# Substitutions in a minibinder against a Robinsoniella HPt domain

The binder covers a mostly helical face of an HPt domain-containing protein from Robinsoniella, where a hydrophobic patch is bordered by polar and charged side chains. Every structure and binding outcome here is a computed prediction, and none comes from an experiment.

Target sequence: MEIKNVYEELGQENYSAVKDRFCGNEKLLEKFVKKFLLDPTYEKLEESVSAGDRQGIEINAHTLKGVAGNLGFCSLQSECAELVGCIRLDNNEQIPELFERVKSTYTNIIQVIKKLD

Starting binder, 94 residues: MTNKEAFEEFKRRLLKSASDKEMEQIIRDAAKTTTAARIFGLVATLMDQGADKKLLRRFLKVMEELAKEEAKGGSEFWENLHAGAIYLLPVLNQ

The predicted pose of the binder on its target:
Amino acid sequence: MEIKNVYEELGQENYSAVKDRFCGNEKLLEKFVKKFLLDPTYEKLEESVSAGDRQGIEINAHTLKGVAGNLGFCSLQSECAELVGCIRLDNNEQIPELFERVKSTYTNIIQVIKKLD
Amino acid sequence: MTNKEAFEEFKRRLLKSASDKEMEQIIRDAAKTTTAARIFGLVATLMDQGADKKLLRRFLKVMEELAKEEAKGGSEFWENLHAGAIYLLPVLNQ
Repeated sequence: MEIKNVYEELGQENYSAVKDRFCGNEKLLEKFVKKFLLDPTYEKLEESVSAGDRQGIEINAHTLKGVAGNLGFCSLQSECAELVGCIRLDNNEQIPELFERVKSTYTNIIQVIKKLD
Repeated sequence: MTNKEAFEEFKRRLLKSASDKEMEQIIRDAAKTTTAARIFGLVATLMDQGADKKLLRRFLKVMEELAKEEAKGGSEFWENLHAGAIYLLPVLNQ
């Protein structure tokens, strides 16, 4: 599967816009998308949610939000932003539901990225 | 200004920069005209073109420190820029 097909399957940010950020260099974009498979931020977020570590949830959701935005994973970015907002408003009741949405979107992104050659 | 012209100007200023203050100004100027995601892509492109790793590491550390402080105000731009610097720095530490 080619990097273009990853973005088409995900239905997130428009591929042309993401490619343009990398000056049209598809192999460079693919390199940093593959690096996402090795990024520890999601696992740290999951651990923080399991431990009830509010500071860890905020830090890792905030970091994941920024990475998702830079790579054009718009749904993941938006869902992480909701989770960060939840922590900043001291609204612990919504954390499990918001995290499950983050987990679902993240898992889908990882599964599609793994289809790259 | 085209995306190509904007990239060449960003590259020119970065490669000529000699101080953290100059690097901060490059970042603040970019903040007025583009997105954090675009800056992320520009730095990634310079890495791929073989720009000096010590220079890029210094630039990304300046970016990380500046963006961390500016993000305290709740700006999405600075939050995303901070995350981008953290994401790119390990690539240069190899």

The target's Phe22, Leu28, Phe32, Val67 and Leu71 form the patch, which binder helices 3 and 5 cover. Helix 1 reaches the target's Asp20 and Cys23, and helix 5 extends past its Asn70, Lys65 and His62. Each mutant is compared with the reference, the best design so far. Substitutions come in pairs, so their separate effects can only be inferred.

## Arginine 38 to asparagine, glutamate 76 to aspartate

These substitutions in the binder weaken predicted binding. On helix 3, Arg38 hydrogen-bonds to the target backbone at Asp20 and Arg21, whereas the shorter Asn38 only grazes Arg21. On helix 5, Asp76 trades a hydrogen bond to target Gln77 for a salt bridge with Lys65. Either change could be responsible.

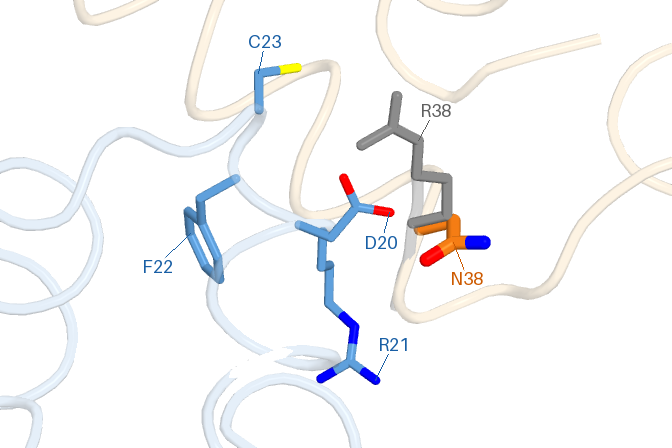
Arginine 38 to asparagine near target Asp20, Arg21, Phe22 and Cys23, with the old side chain gray, the new one orange and target residues blue. Throughout, dashed lines are the polar contacts of just the one model drawn; the text goes by what most predictions agree on, which may be fewer bonds.

## Alanine 44 to serine, aspartate 48 to serine

According to the structural model, these helix 3 serines greatly decrease binding. Ser44 keeps alanine's contacts with target Phe22 and Phe32 and adds Leu28, but a hydroxyl probably suits these nonpolar neighbors poorly. Ser48 loses aspartate's hydrogen bond to target Asn25.

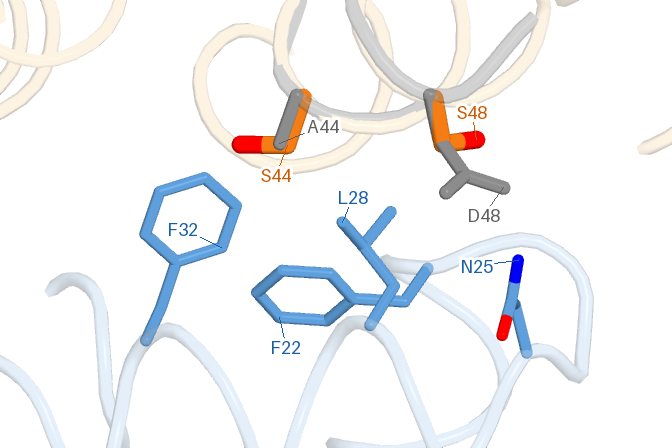
Alanine 44 to serine and aspartate 48 to serine, with target Phe22, Asn25, Leu28 and Phe32.

## Asparagine 3 to glutamine, asparagine 80 to glutamine

After these substitutions, predicted affinity is higher, and the mutant becomes the reference. Gln80 on helix 5 retains asparagine's contacts, adds packing on target Gly69 and Asn70, and hydrogen-bonds through its longer side chain to Asn70 and Gln77. Gln3 on helix 1 loses the bond to target Asp20, making position 80 the likelier contributor. Binder Glu76 also switches from target Gln77 to Lys65.

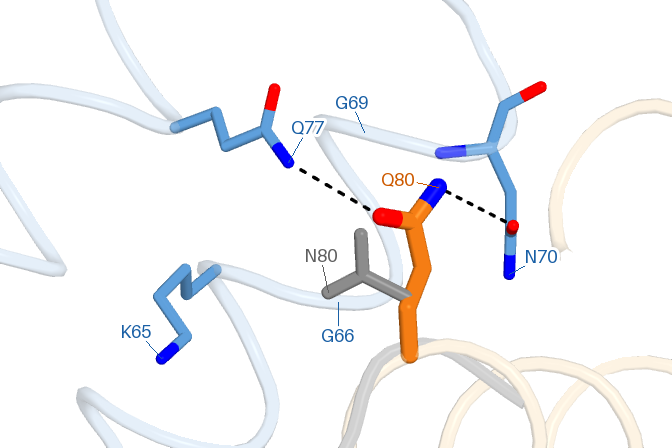
Asparagine 80 to glutamine, with target Lys65, Gly66, Gly69, Asn70 and Gln77.

## Arginine 38 to asparagine, tyrosine 87 to phenylalanine

Predicted binding with this pair improves, and both are carried forward. Phe87 on helix 5 gives up tyrosine's hydrogen bonds and its contact with target Phe32, but packs on Lys35, Phe36, Asp39 and Val67. Removing a hydroxyl may make the ring easier to bury. Asn38 again loses arginine's bonds, while binder Gln3 settles onto target Asp20 and Arg21 and binder Gln80 sheds some contacts. Having now appeared in both a gain and a loss, Asn38 has no clear effect of its own.

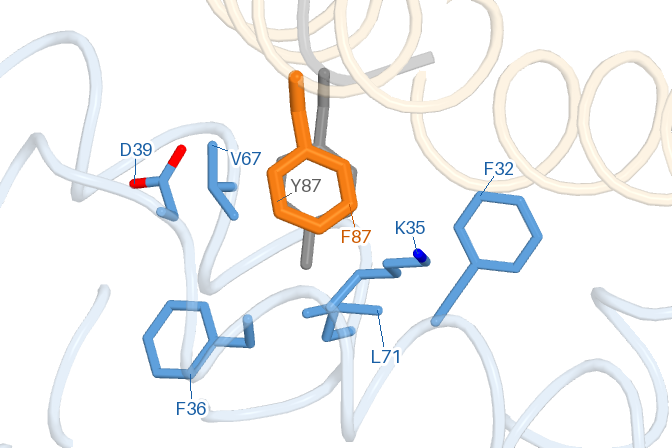
Tyrosine 87 to phenylalanine, with target Phe32, Lys35, Phe36, Asp39, Val67 and Leu71.

## Asparagine 38 to glutamine, glutamine 80 to asparagine

Against the reference, this mutant loses heavily on predicted affinity. Either amide at position 38 only brushes target Arg21. Asn80 retains a backbone hydrogen bond to target Asn70 but lacks glutamine's side-chain bond, supporting the idea that reach matters here.

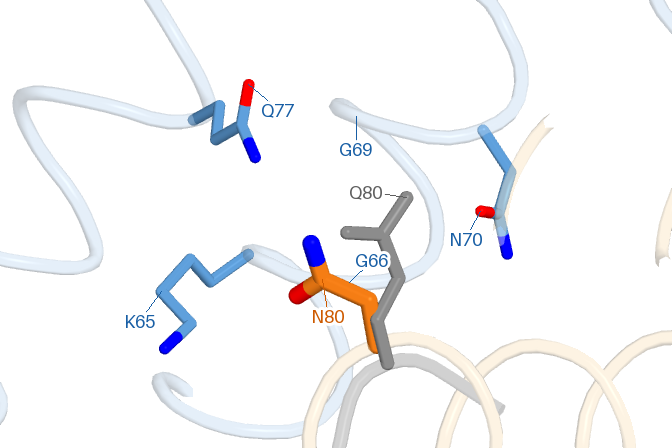
Glutamine 80 to asparagine, with target Lys65, Gly66, Gly69, Asn70 and Gln77.

## Phenylalanine 7 to lysine, glutamate 76 to aspartate

Compared with the reference, this pair is predicted to bind more weakly. Lys7 on helix 1 exchanges packing on target Cys23 for a salt bridge and hydrogen bond with Asp20, and binder Gln3 loses Asp20 and Arg21. An exposed ion pair may be poor compensation. Asp76 keeps the bridge to target Lys65, though it also featured in an earlier loss.

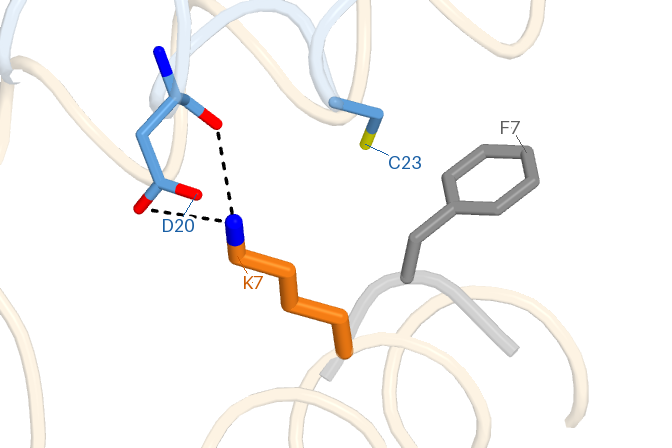
Phenylalanine 7 to lysine, with target Asp20 and Cys23.

## Phenylalanine 40 to threonine, glutamate 79 to leucine

These substitutions weaken modelled binding. On helix 3, Phe40 spans target Phe22, Asn70 and Leu71, while the small Thr40 reaches only Asn70. On helix 5, Leu79 still packs on target His62 but cannot form glutamate's salt bridges to Lys65 and Arg88. Both losses could contribute.

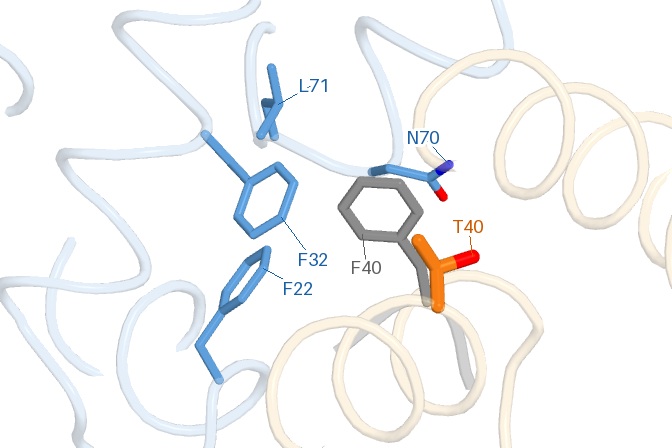
Phenylalanine 40 to threonine, with target Phe22, Phe32, Asn70 and Leu71.

## Histidine 82 to arginine, proline 90 to phenylalanine

According to the model, these helix 5 substitutions increase binding, giving a new reference. Neither old residue makes steady contact with the target, nor does Arg82. Phe90, however, lies against target Leu38, Asp39 and Pro40. This added packing plausibly outweighs a lost hydrogen bond between binder Gln94 and target Lys35, although Arg82 could help indirectly.

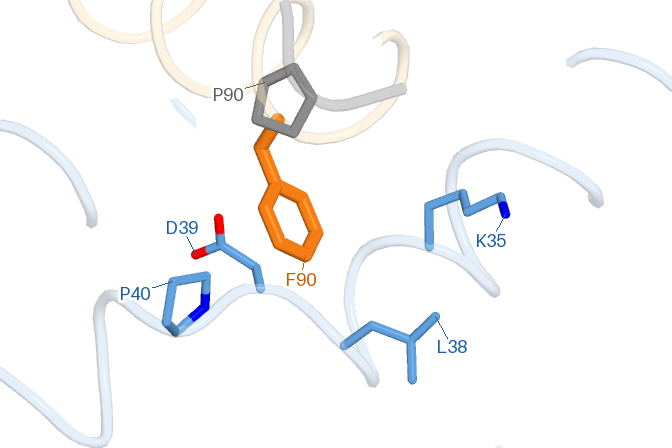
Proline 90 to phenylalanine, with target Lys35, Leu38, Asp39 and Pro40.

## Glycine 41 to aspartate, glutamate 76 to tryptophan

After these substitutions, predicted affinity is much lower. Where glycine on helix 3 scarcely meets target Arg21, Asp41 presses on Arg21 and Phe22 without forming a salt bridge, perhaps burying an unpaired charge. Trp76 replaces the bridge to target Lys65 with packing, and binder Gln3 loses target Asp20 and Arg21.

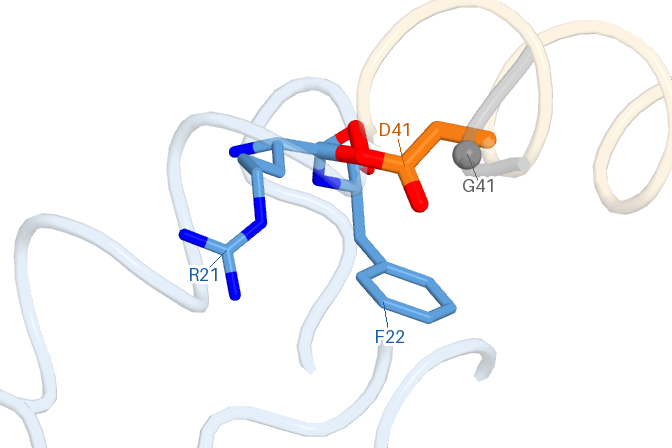
Glycine 41 to aspartate, with target Arg21 and Phe22.

## Leucine 42 to glycine, glutamine 80 to lysine

Predicted binding with this pair worsens sharply. Position 42 hardly contacts the target either way, but glycine may destabilize helix 3. Lys80 packs on target Gly69 and Asn70, losing Gly66 and the side-chain bond to Asn70, so length alone seems insufficient. Binder Gln3 again leaves target Asp20 and Arg21.

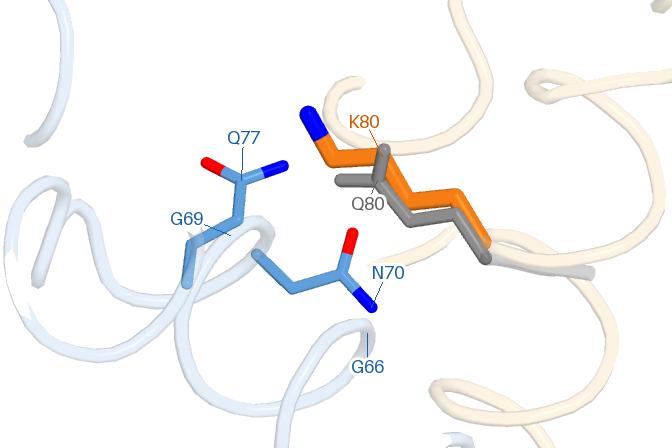
Glutamine 80 to lysine, with target Gly66, Gly69, Asn70 and Gln77.

## Glutamate 76 to leucine, phenylalanine 90 to glutamate

Against the reference, this mutant loses on predicted affinity. Leu76 cannot form the salt bridge to target Lys65. Glu90 abandons the ring's packing on target Leu38, Asp39 and Pro40, a mostly nonpolar spot whose one charge would be expected to repel it.

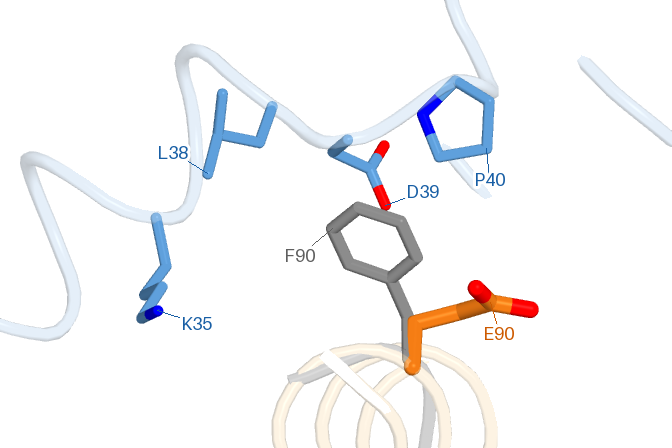
Phenylalanine 90 to glutamate, with target Lys35, Leu38, Asp39 and Pro40.

## Asparagine 38 to aspartate, glutamine 80 to serine

This pair binds more weakly than the reference in the prediction. Asp38 only skims target Arg21, as asparagine does, and gains no salt bridge. Ser80 appears too short to keep glutamine's packing on target Gly66 or its hydrogen bond to Asn70.

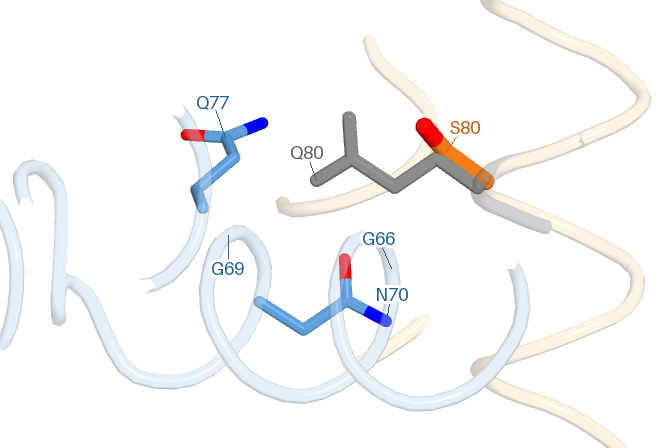
Glutamine 80 to serine, with target Gly66, Gly69, Asn70 and Gln77.

## Alanine 36 to serine, phenylalanine 40 to valine

These helix 3 substitutions weaken computed binding. Position 36 remains marginal beside target Asn70. Val40, like threonine, keeps Asn70 but loses target Phe22 and Leu71, suggesting that the site needs bulk as well as hydrophobicity.

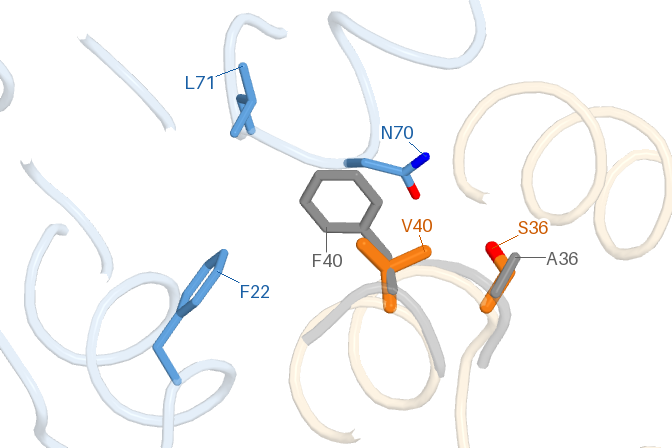
Phenylalanine 40 to valine and alanine 36 to serine, with target Phe22, Asn70 and Leu71.

## Glutamine 3 to methionine, alanine 36 to arginine

According to the model, this pair greatly decreases binding. Met3 still packs on target Asp20 and Cys23 but loses Arg21, including the hydrogen bond to its backbone. Arg36 gains a salt bridge with target Asp20, yet binder Lys4 and Phe7 leave target Cys23. The bulky arginine may disturb how helix 1 sits.

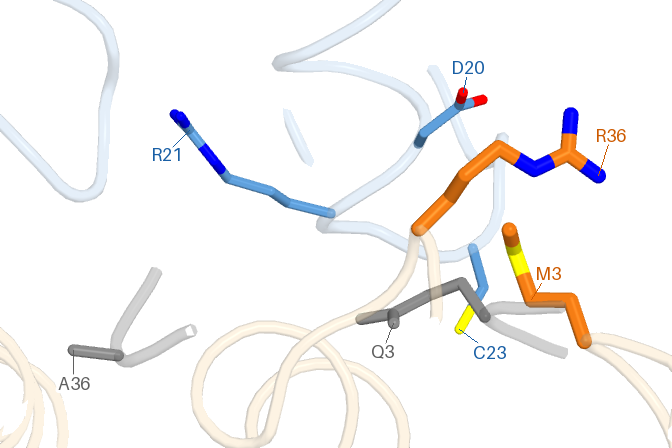
Glutamine 3 to methionine and alanine 36 to arginine, with target Asp20, Arg21 and Cys23.

## Lysine 4 to glycine, phenylalanine 40 to asparagine

After these substitutions, predicted affinity is far lower. Gly4 loses most of lysine's contact with target Cys23 and may loosen helix 1. Asn40 gains a hydrogen bond to target Asn70 but, like the other small replacements, loses Phe22 and Leu71. A polar bond apparently cannot stand in for the ring.

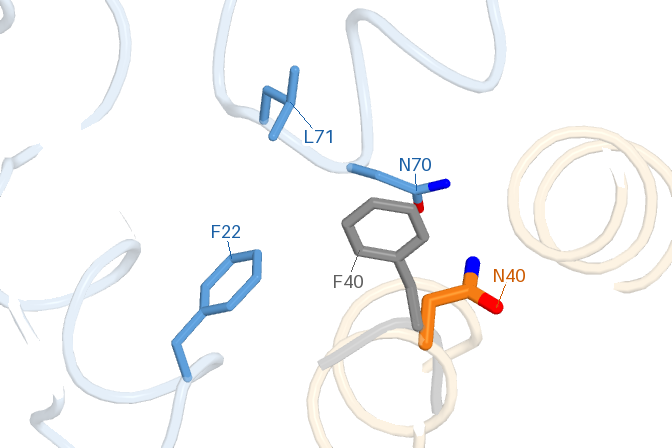
Phenylalanine 40 to asparagine, with target Phe22, Asn70 and Leu71.

## Glutamine 3 to phenylalanine, phenylalanine 7 to tyrosine

Predicted binding with this pair worsens. Phe3 retains only packing on target Arg21 and cannot donate glutamine's hydrogen bond. Tyr7 draws back from target Cys23, as does binder Lys4, so helix 1 seems to fit less closely.

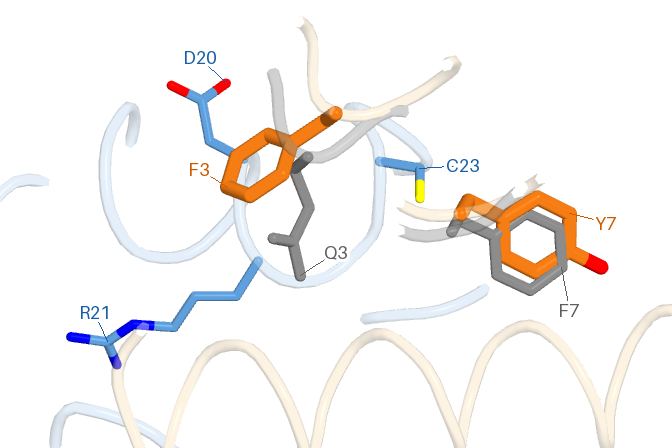
Glutamine 3 to phenylalanine and phenylalanine 7 to tyrosine, with target Asp20, Arg21 and Cys23.

## Asparagine 38 to glutamate, glutamine 94 to alanine

Against the reference, this mutant loses on predicted affinity. Position 38 stays at the fringe of target Arg21, and terminal Ala94 gives up only a faint contact with target Leu38. These contacts explain little, though binder Gln3 also loses target Asp20 and Arg21.

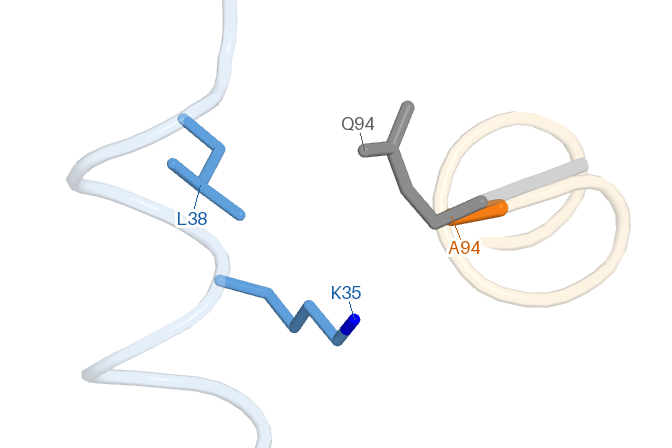
Glutamine 94 to alanine, with target Lys35 and Leu38.

## Alanine 44 to phenylalanine, phenylalanine 90 to tyrosine

Relative to the reference, predicted binding is much weaker. Phe44 adds target Leu28, Lys31 and Lys35 to alanine's contacts, but binder Phe40 loses target Phe22, and binder Lys4 and Phe7 lose Cys23. The ring may wedge the surfaces apart. Tyr90 trades packing on target Asp39 for a hydrogen bond to the Leu38 backbone.

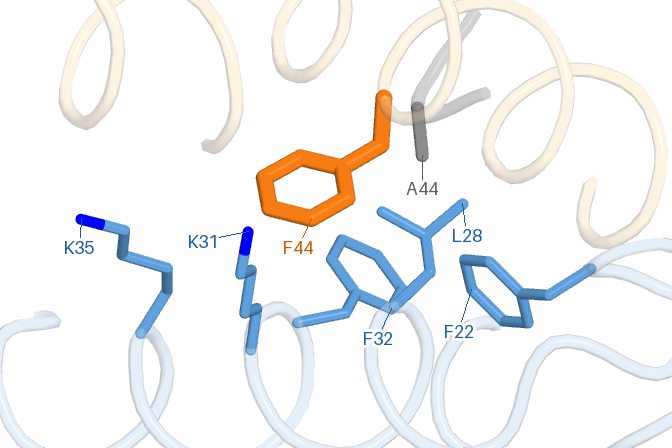
Alanine 44 to phenylalanine, with target Phe22, Leu28, Lys31, Phe32 and Lys35.

## Alanine 44 to tyrosine, alanine 83 to threonine

These substitutions greatly weaken predicted binding. Tyr44 gains no partners beyond target Phe22 and Phe32, while binder Phe40 loses target Leu71. On helix 5, Thr83 shifts from target Gly66 toward His62, and binder Gln80 also loses Gly66. Both positions probably lack room for larger side chains.

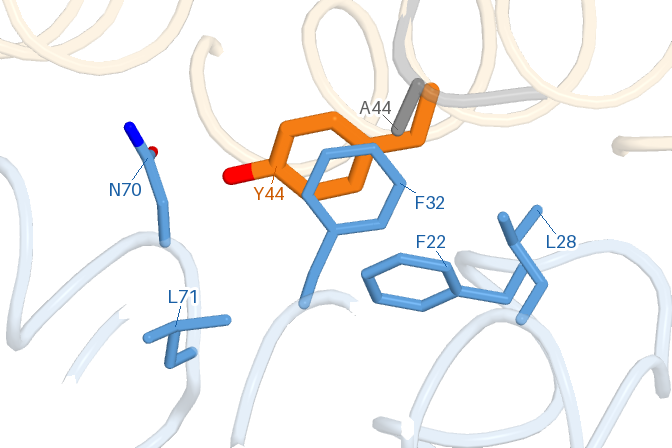
Alanine 44 to tyrosine, with target Phe22, Leu28, Phe32, Asn70 and Leu71.

## The resulting design and what the target favors

The best design is the mutant that introduces Arg82 and Phe90, and it also carries Gln3, Asn38, Gln80 and Phe87. It is predicted to bind far better than the start, with a confidently modelled interface.

Final binder: MTQKEAFEEFKRRLLKSASDKEMEQIIRDAAKTTTAANIFGLVATLMDQGADKKLLRRFLKVMEELAKEEAKGGSEFWEQLRAGAIFLLFVLNQ

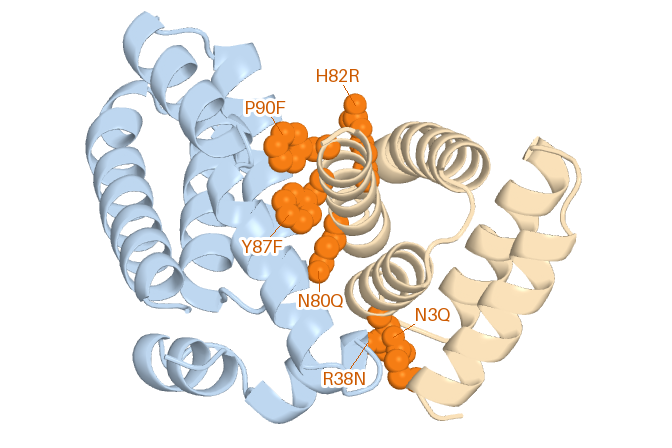
The final complex, with the target pale blue, the binder pale orange and side chains that differ from the start as orange spheres.

Allowing for the pairing of substitutions, the predictions favor large nonpolar rings at three binder positions: Phe40 against target Phe22 and Leu71, Phe87 against Lys35, Phe36 and Val67, and Phe90 against Leu38 and Pro40. Binder Met47, Leu88 and Val91 cover target Phe32, though they are untested. Binder position 44 favors small, nonpolar alanine, and more limited evidence supports keeping Gly41 and Ala83 small.

Around this core, the predictions favor binder Gln80 for its hydrogen bond to target Asn70, and glutamates at 76 and 79 facing target Lys65. On helix 1, they favor Gln3 bonding to the target's Arg21 backbone, with Lys4 and Phe7 on target Cys23. The roles of binder Asn38 and Arg82 remain unresolved.

The changes to avoid, on these predictions, are shrinking position 40, enlarging position 44 or making it polar, replacing Gln80 and introducing glycine into the helices. New salt bridges to target Asp20 also bring no net predicted gain in mutants that give up packing on Cys23.